Antibody Fv design against an ankyrin repeat protein

Target, an ankyrin repeat domain-containing protein from the Terrabacteria group: MVTAAFWQACHGGQQRTAEYLLDKGADVDWIGYGSQTALDIARRSNADELVEWLRDRGARSSDEVQGN

Starting Fv: VH: EVQLVESGGDLVKPGGSLKLSCAASRFTFSKYEMSWVRQTPDKRLEWVATILYDGSETYYPDSVKGRFTISRDNAKNTLYLQMSSLRSEDTAMYYCARTWSTRLDYWGQGTSVTVSS VL: DVVMTQTPLSLPVSLGDQASISCRSSQSRDDSDGYSDLHWYLQKPGQSPKVLMYKVSNRASGVSDRFSGSGSGTDFTLKISRVEAEDLGVYFCSQNLLPPLTFGAGTKLELK

Structure prediction before any mutation:
């Protein structure tokens, strides 16, 4: 629930909400709908600051998660 | 070399029920989102259901919501589609497919469902 | 729902021809990293569909470089530089950013 809400916040470009949910223990690399991580879906929202913030937290694309 | 093999397609009467299976092999099934897609007699493709890799969420179009249930057993590498309240419009070839990065990167060979009086 | 519209629905060709298939979406498929959520599938006669191109211009494993994809926004094109017999079949475009996944009606590539 926390992790799915975090993923949805990243889809909506809602960085403050994403920060809160990550602090509550969301899995930054959970693979959501379409086999997309939070990083993948955040790129769809034109939220460049959020994408940078996710990268700073070690977020990975779905290809990176499976490739390792 | 990913392998997906559907089974359970049959001829059923309207209002009937049917359970389809998809046996997956040669990949780590539990890491992949899976979908069912059907091809109707006019050859159009229609998405039917999706289930996340861990089974935590399922998705359906309005045309089947409440009548169809997608499920998975990751220990058995098997995907299922339970169909109920079948209608003639549900007549189709049913494909199981693996999702990666929004695309259906591997498809099975399909199983045929005919709903007829 | 995002509606995908393909043209033409039937494309008769001779072997060796160039071919071009259009797919238009009712809403933009663009994202911020230069990817668009637009994929192509080929269904050869008697077979199930198989992914051909993904995210507009990326060829799936084993797909000939005779295939190229282009486009952005709502307008996308699949091109075949020299049609061969194994290219015949029905081409579908699709999108799947969020549910529902939707497909175009298909373009049948067939011999004249």
């Amino acid at each position: 629930m926390v992790t799915a809400a975090f993923w949805q916040a990243c889809h909506g470009g809602q960085q403050r909400t994403a920060e809160y949910l990550l602090d509550k223990g969301a899995d930054v690399d959970w693979i959501g709908y379409g086999s997309q991580t939070a990083l993948d879906i955040a790129r769809r929202s034109n939220a460049d600051e959020l994408v940078e913030w996710l990268r700073d937290r070690g977020a990975r694309s779905s290809d990176e998660v499976q490739g390792n | 070399e990913v392998q997906l093999v559907e089974s359970g397609g049959d001829l059923v009467k309207p209002g009937g029920s049917l359970k389809l299976s998809c046996a997956a092999s040669r990949f780590t099934f539990s890491k992949y989102e899976m979908s069912w897609v059907r091809q109707t007699p006019d050859k159009r493709l229609e998405w039917v259901a999706t289930i996340l890799y861990d089974g935590s969420e399922t998705y359906y179009p309005d045309s089947v919501k409440g009548r169809f249930t997608i499920s998975r057993d990751n220990a058995k590498n098997t995907l299922y589609l339970q169909m109920s309240s079948l209608r003639s419009e549900d007549t189709a070839m049913y494909y199981c497919a693996r999702t990666w990065s929004t695309r259906l990167d591997y498809w099975g060979q399909g199983t045929s469902v005919t709903v007829s009086s | 729902d995002v509606v995908m519209t393909q043209t033409p629905l039937s494309l008769p060709v001779s072997l060796g021809d160039q071919a071009s298939i259009s797919c238009r979406s009712s809403q933009s498929r663009d994202d911020s990293d230069g990817y668009s959520d637009l994929h192509w599938y080929l269904q050869k006669p008697g077979q199930s569909p198989k992914v051909l191109m993904y995210k507009v211009s990326n060829r799936a494993s084993g797909v000939s470089d005779r295939f190229s994809g282009s486009g952005s926004g709502t307008d996308f094109t699949l091109k075949i530089s020299r049609v061969e017999a194994e290219d015949l079949g029905v081409y579908f475009c699709s999108q799947n950013l969020l549910p529902p996944l939707t497909f175009g009606a298909g373009t049948k590539l067939e011999l004249k």

The target site comprises a loop from Trp30 to Gln36, a stretch from Asp40 to Asn46, a polar segment from Ser61 to Asn68, and Met1 and Ala4. Binder residues are marked heavy or light and numbered sequentially along each chain; unmarked residues are the target's. All structures and outcomes here are computed, not measured.

1. The starting Fv, the current lead, takes heavy Glu33 to Met, heavy Trp100 to Glu and light Leu97 to Gly. It has no reliable pose, so the old contacts are unknown. Given these changes, the model expects diminished binding. The variant cannot be placed either, leaving the loss unexplained, and is dropped.

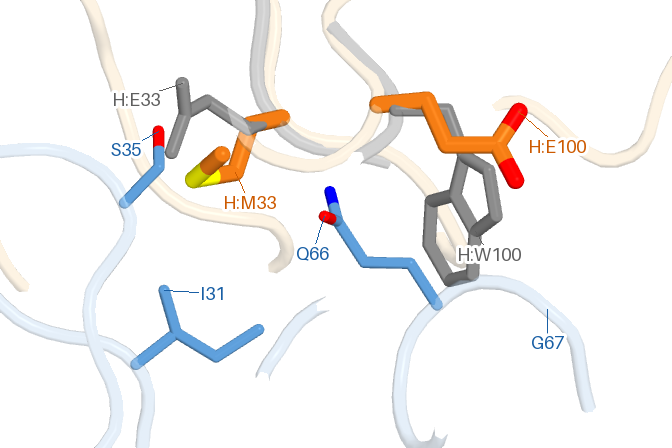
Heavy Trp100 to Glu and Glu33 to Met near target Ile31, Ser35 and Gln66, with the old binder overlaid on the new pose (old side chains gray, new orange, target blue). Each close-up shows one of several predicted models, with close polar atoms joined by dashes; the text follows the consensus of the predictions, so the two can differ.

2. Heavy Thr102 to Ser and light Leu98 to His alter both CDR3 loops, again without known contacts. The pair may render the binder less potent than the current lead. The pose remains too uncertain to suggest why, and neither change is kept.

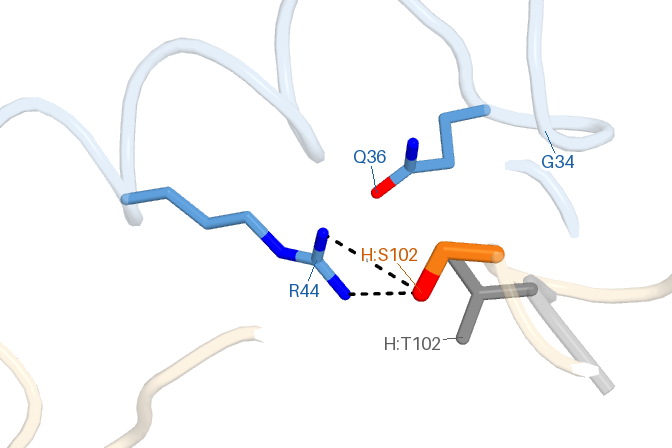
Heavy Thr102 to Ser near target Gly34, Gln36 and Arg44.

3. Heavy Ser101 to Tyr enlarges a CDR-H3 residue whose contacts are undefined. The change is predicted to benefit binding and is kept. A credible pose emerges: the tyrosine pairs backbones with Gly34, rests against Asp40, Ser62 and Asp63, and hydrogen-bonds to the backbone of the last two. Its ring and hydroxyl probably anchor the Fv by spanning segments that serine cannot bridge.

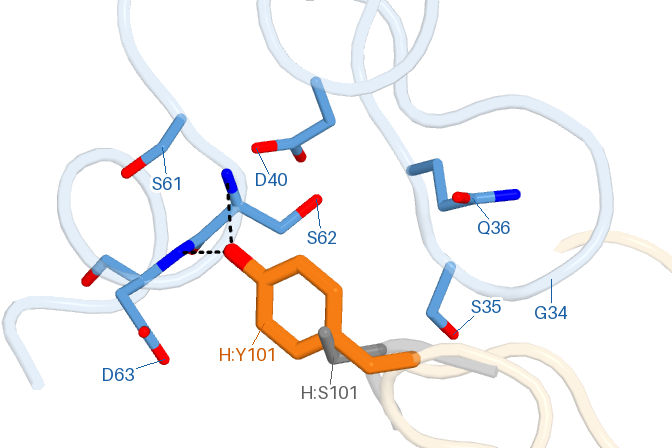
Heavy Ser101 to Tyr near target Gly34, Asp40, Ser62 and Asp63.

4. Light Asp33 to Asn neutralizes a CDR-L1 residue lying against Arg44. The modelled interface is likely better than the current lead's, and the change is adopted. Asparagine still meets Arg44, adds Asn46 and hydrogen-bonds to the Arg43 backbone, although light Ser32 loses its backbone bond to Arg44. The amide may help because, unlike a carboxylate, it can donate hydrogen bonds.

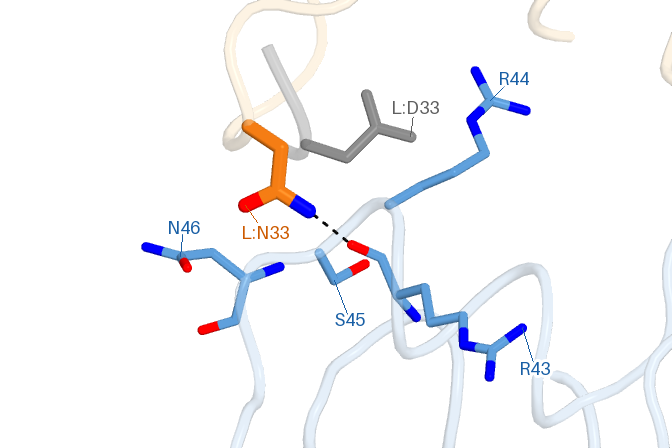
Light Asp33 to Asn near target Arg43, Arg44 and Asn46.

5. Heavy Asp54 to Tyr replaces a CDR-H2 hydrogen-bond partner of Trp30. This is a large predicted setback, and aspartate stays. Tyrosine both bonds to and lies against Trp30, but neighboring heavy Tyr53 loses its contact there. Despite gains elsewhere, a second ring may crowd this spot.

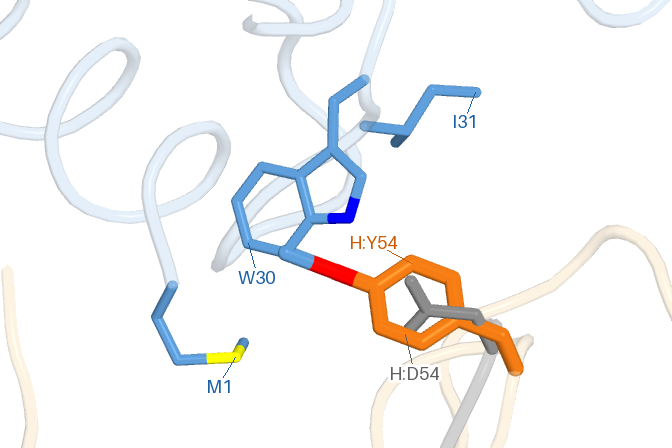
Heavy Asp54 to Tyr near target Met1, Trp30 and Ile31.

6. This step combines heavy Glu57 to Tyr, heavy Tyr59 to Val and light Ser32 to Asn. The glutamate grazes Ala4 and Trp30, heavy Tyr59 rests on Tyr33, and the serine bonds to the Ser45 and Asn46 backbone. The model expects greatly diminished binding, so the set is dropped. Heavy Tyr57 finds no stable partner, valine scarcely reaches Tyr33, and asparagine bonds to the Arg44 and Ser45 backbone. Lost aromatic packing on Tyr33 is a plausible cause, though not isolated.

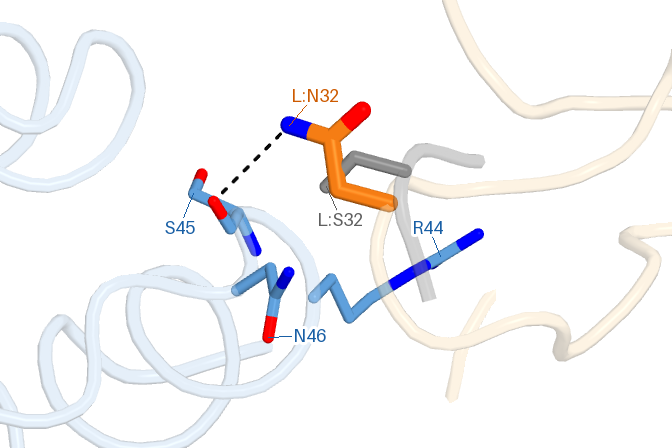
Light Ser32 to Asn near target Arg44, Ser45 and Asn46.

7. Heavy Tyr53 to Trp accompanies light Asn33 to Arg. The tyrosine covers Trp30 and Ile31; the asparagine contacts Arg43, Arg44 and Asn46. The pair is predicted to render the binder far less potent and is discarded. Both replacements retain those partners, while tryptophan adds a bond to the Ile31 backbone and arginine a salt bridge to Asp48. The contacts do not explain the loss.

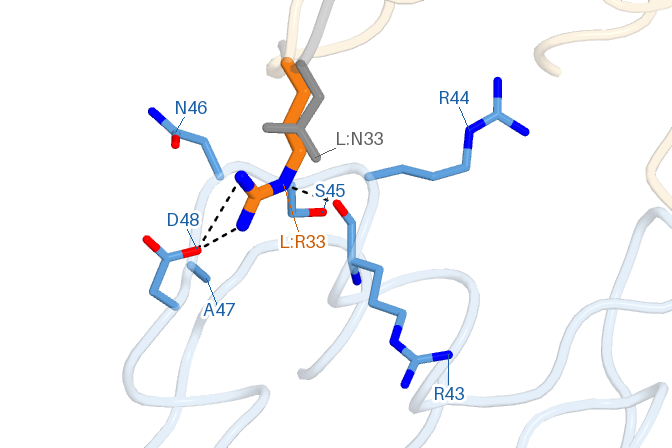
Light Asn33 to Arg near target Arg43, Arg44, Asn46 and Asp48.

8. Light Asp31 to Asn alters a residue that lies against Arg44 and forms a salt bridge with it. The change is predicted to be detrimental and is not kept. Asparagine only brushes Arg44, suggesting that the negative charge matters in this pose. The substitution that helps at light position 33 thus hurts two residues away.

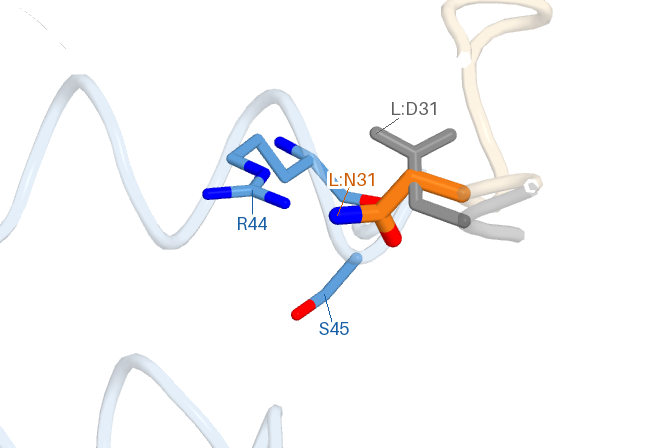
Light Asp31 to Asn near target Arg44 and Ser45.

9. Heavy Trp100 to Arg comes with light Leu97 to Gln. Tryptophan contacts Ser35, Ser62, Asp63 and Gln66, hydrogen-bonding to Asp63; leucine skims Tyr33 and Arg44. The computed interface is likely better than the current lead's, and both changes carry forward. Arginine trades broad packing for a salt bridge to Asp63, glutamine grazes Tyr33, and heavy Tyr101 loses its Ser62 bond. Charge pairing may outweigh these losses, but neither change is tested alone.

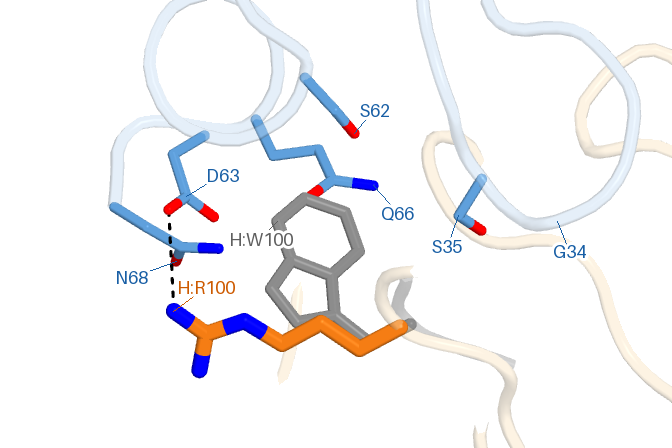
Heavy Trp100 to Arg near target Ser35, Ser62, Asp63 and Gln66.

10. The changes are heavy Tyr32 to Trp, heavy Tyr59 to Lys and light Gln97 to Arg. Heavy Tyr32 touches Gln66 and bonds to Asn68; the other two meet Tyr33, the glutamine only faintly. Together they are a large predicted setback and are rejected. Tryptophan keeps Gln66 but loses Asn68, while the Tyr33 contacts persist. Heavy Tyr101 also loses its Asp63 backbone bond. The missing hydrogen bonds may outweigh a new salt bridge from light Asp37 to Arg44.

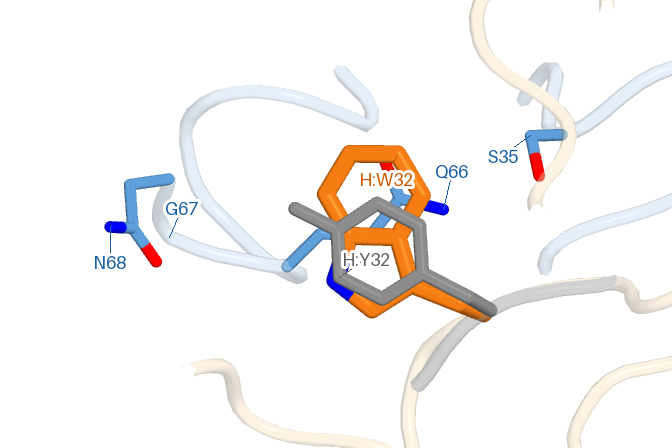
Heavy Tyr32 to Trp near target Gln66 and Asn68.

11. Heavy Asp54 to Leu joins heavy Thr99 to Gln and light Ser32 to Val. Aspartate bonds to Trp30, threonine sits on Gly34 with a backbone bond to Ser35, and serine now only skims Arg44 through Asn46. The model expects sharply diminished binding, and the current lead stands. Valine gains packing on Arg43, Arg44 and Asn46, but both heavy positions lose their hydrogen bonds, and CDR-H1 loses contacts with Gln66. Short polar side chains probably fit the target loop better.

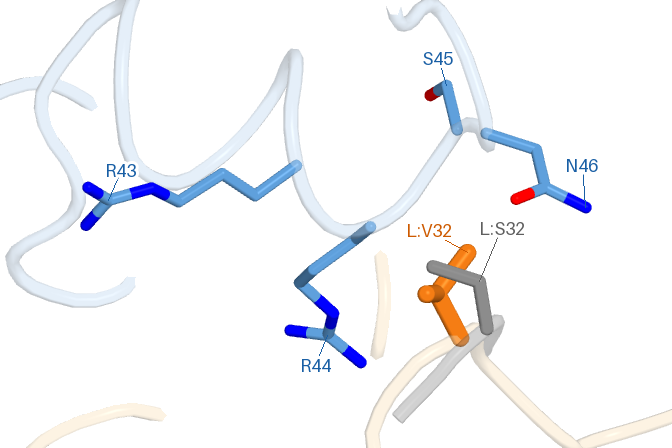
Light Ser32 to Val near target Arg43, Arg44 and Asn46, with the old binder overlaid on the new pose.

12. This step makes heavy Glu57 to Tyr, light Ser32 to Leu and light Pro99 to Ile. Glutamate grazes Ala4 and Trp30, serine skims Arg44 through Asn46, and proline rests on Tyr33. The set is predicted to render the binder more potent and is adopted. Tyrosine lies against Met1, Ala4 and Trp30, leucine brushes Asn46, isoleucine keeps Tyr33, and light Asp37 gains a salt bridge to Arg44. Covering the nonpolar patch may help, but the same tyrosine finds no partner in step 6, so its value appears to depend on context.

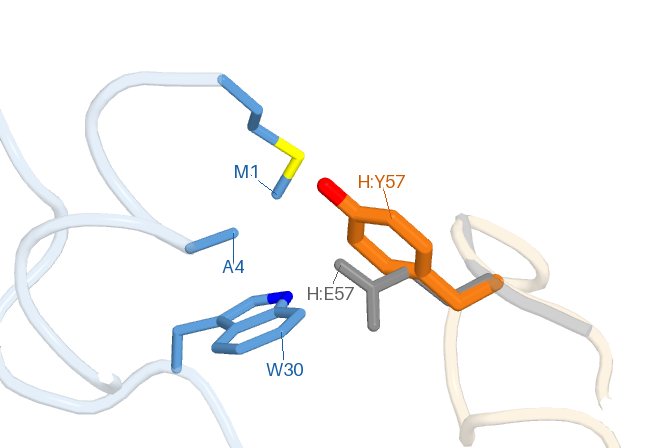
Heavy Glu57 to Tyr near target Met1, Ala4 and Trp30.

13. Heavy Tyr101 to Gly is paired with light Asp31 to Thr. The tyrosine spans Gly34, Asp40, Ser62 and Asp63; the aspartate by now has no stable contact. The pair is predicted to be strongly detrimental and is dropped. Glycine hardly meets Gly34 and Ser35, and threonine finds no partner. Losing the ring is the likelier cause, consistent with step 3.

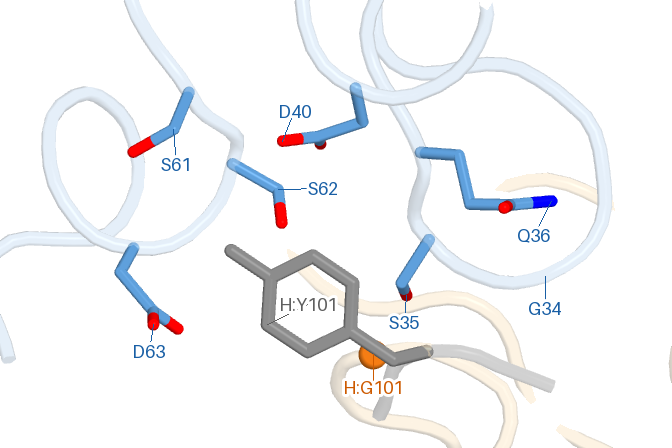
Heavy Tyr101 to Gly near target Gly34, Asp40, Ser62 and Asp63.

14. The changes are heavy Leu52 to Gln, light Asp37 to Thr and light Gln97 to Glu. Leucine covers Trp30, Gly32 and Tyr33; aspartate pairs with Arg44, which the glutamine grazes. The modelled interface is likely far worse than the current lead's, so none is kept. Heavy Gln52 loses Tyr33 and light Thr37 loses the salt bridge. Light Glu97 bridges to Arg44 and bonds to His11, apparently without compensating.

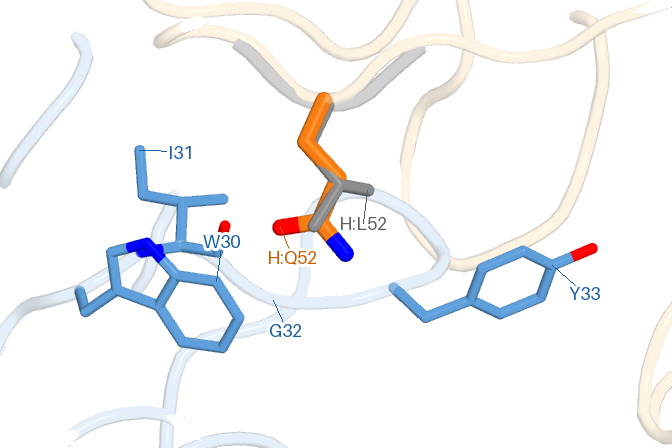
Heavy Leu52 to Gln near target Trp30, Gly32 and Tyr33.

15. Light Leu32 to Thr replaces a residue that just brushes Asn46. The change is predicted to be roughly neutral, and leucine stays. Threonine makes no lasting contact, suggesting that this side chain contributes little in the present pose.

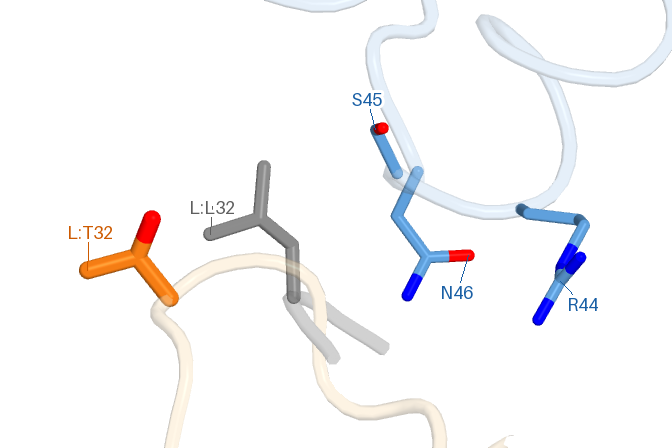
Light Leu32 to Thr near target Arg44, Ser45 and Asn46.

The best design is that of step 12, with a confidently modelled interface and far better predicted binding than the start. It carries heavy Glu57 to Tyr, Trp100 to Arg and Ser101 to Tyr, and light Ser32 to Leu, Asp33 to Asn, Leu97 to Gln and Pro99 to Ile.

Final Fv: VH: EVQLVESGGDLVKPGGSLKLSCAASRFTFSKYEMSWVRQTPDKRLEWVATILYDGSYTYYPDSVKGRFTISRDNAKNTLYLQMSSLRSEDTAMYYCARTRYTRLDYWGQGTSVTVSS VL: DVVMTQTPLSLPVSLGDQASISCRSSQSRDDLNGYSDLHWYLQKPGQSPKVLMYKVSNRASGVSDRFSGSGSGTDFTLKISRVEAEDLGVYFCSQNQLIPLTFGAGTKLELK

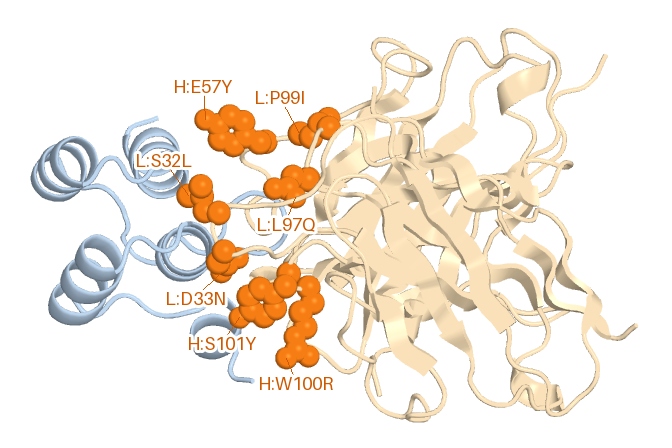
The final complex, with the target pale blue, the binder pale orange and side chains that differ from the start as orange spheres.

The predictions favor a CDR-H3 that hydrogen-bonds through its backbone to Gly34 and Ser35, with heavy Tyr101 reaching Asp40, Ser62 and Asp63. That tyrosine is supported by a single change; heavy Arg100, pairing with Asp63, is supported only in combination. Trp30 and Tyr33 appear to want aromatic or aliphatic cover, supplied by heavy Leu52, Tyr53, Tyr57 and Tyr59 and light Ile99, alongside compact hydrogen-bond partners, heavy Asp54 and light Asn96. Heavy Lys31 and Tyr32 hold the edge at Gln66 and Asn68.

Near Arg44, the predictions favor an acidic partner, first light Asp31 and ultimately light Asp37. They also prefer a small neutral amide at light position 33, although it is not among the final contacts. They disfavor extra bulk at heavy position 54 and combinations that enlarge heavy positions 32, 53 or 99, remove the rings at heavy 59 or 101, or make heavy 52 polar. Added contacts alone do not ensure better predicted binding.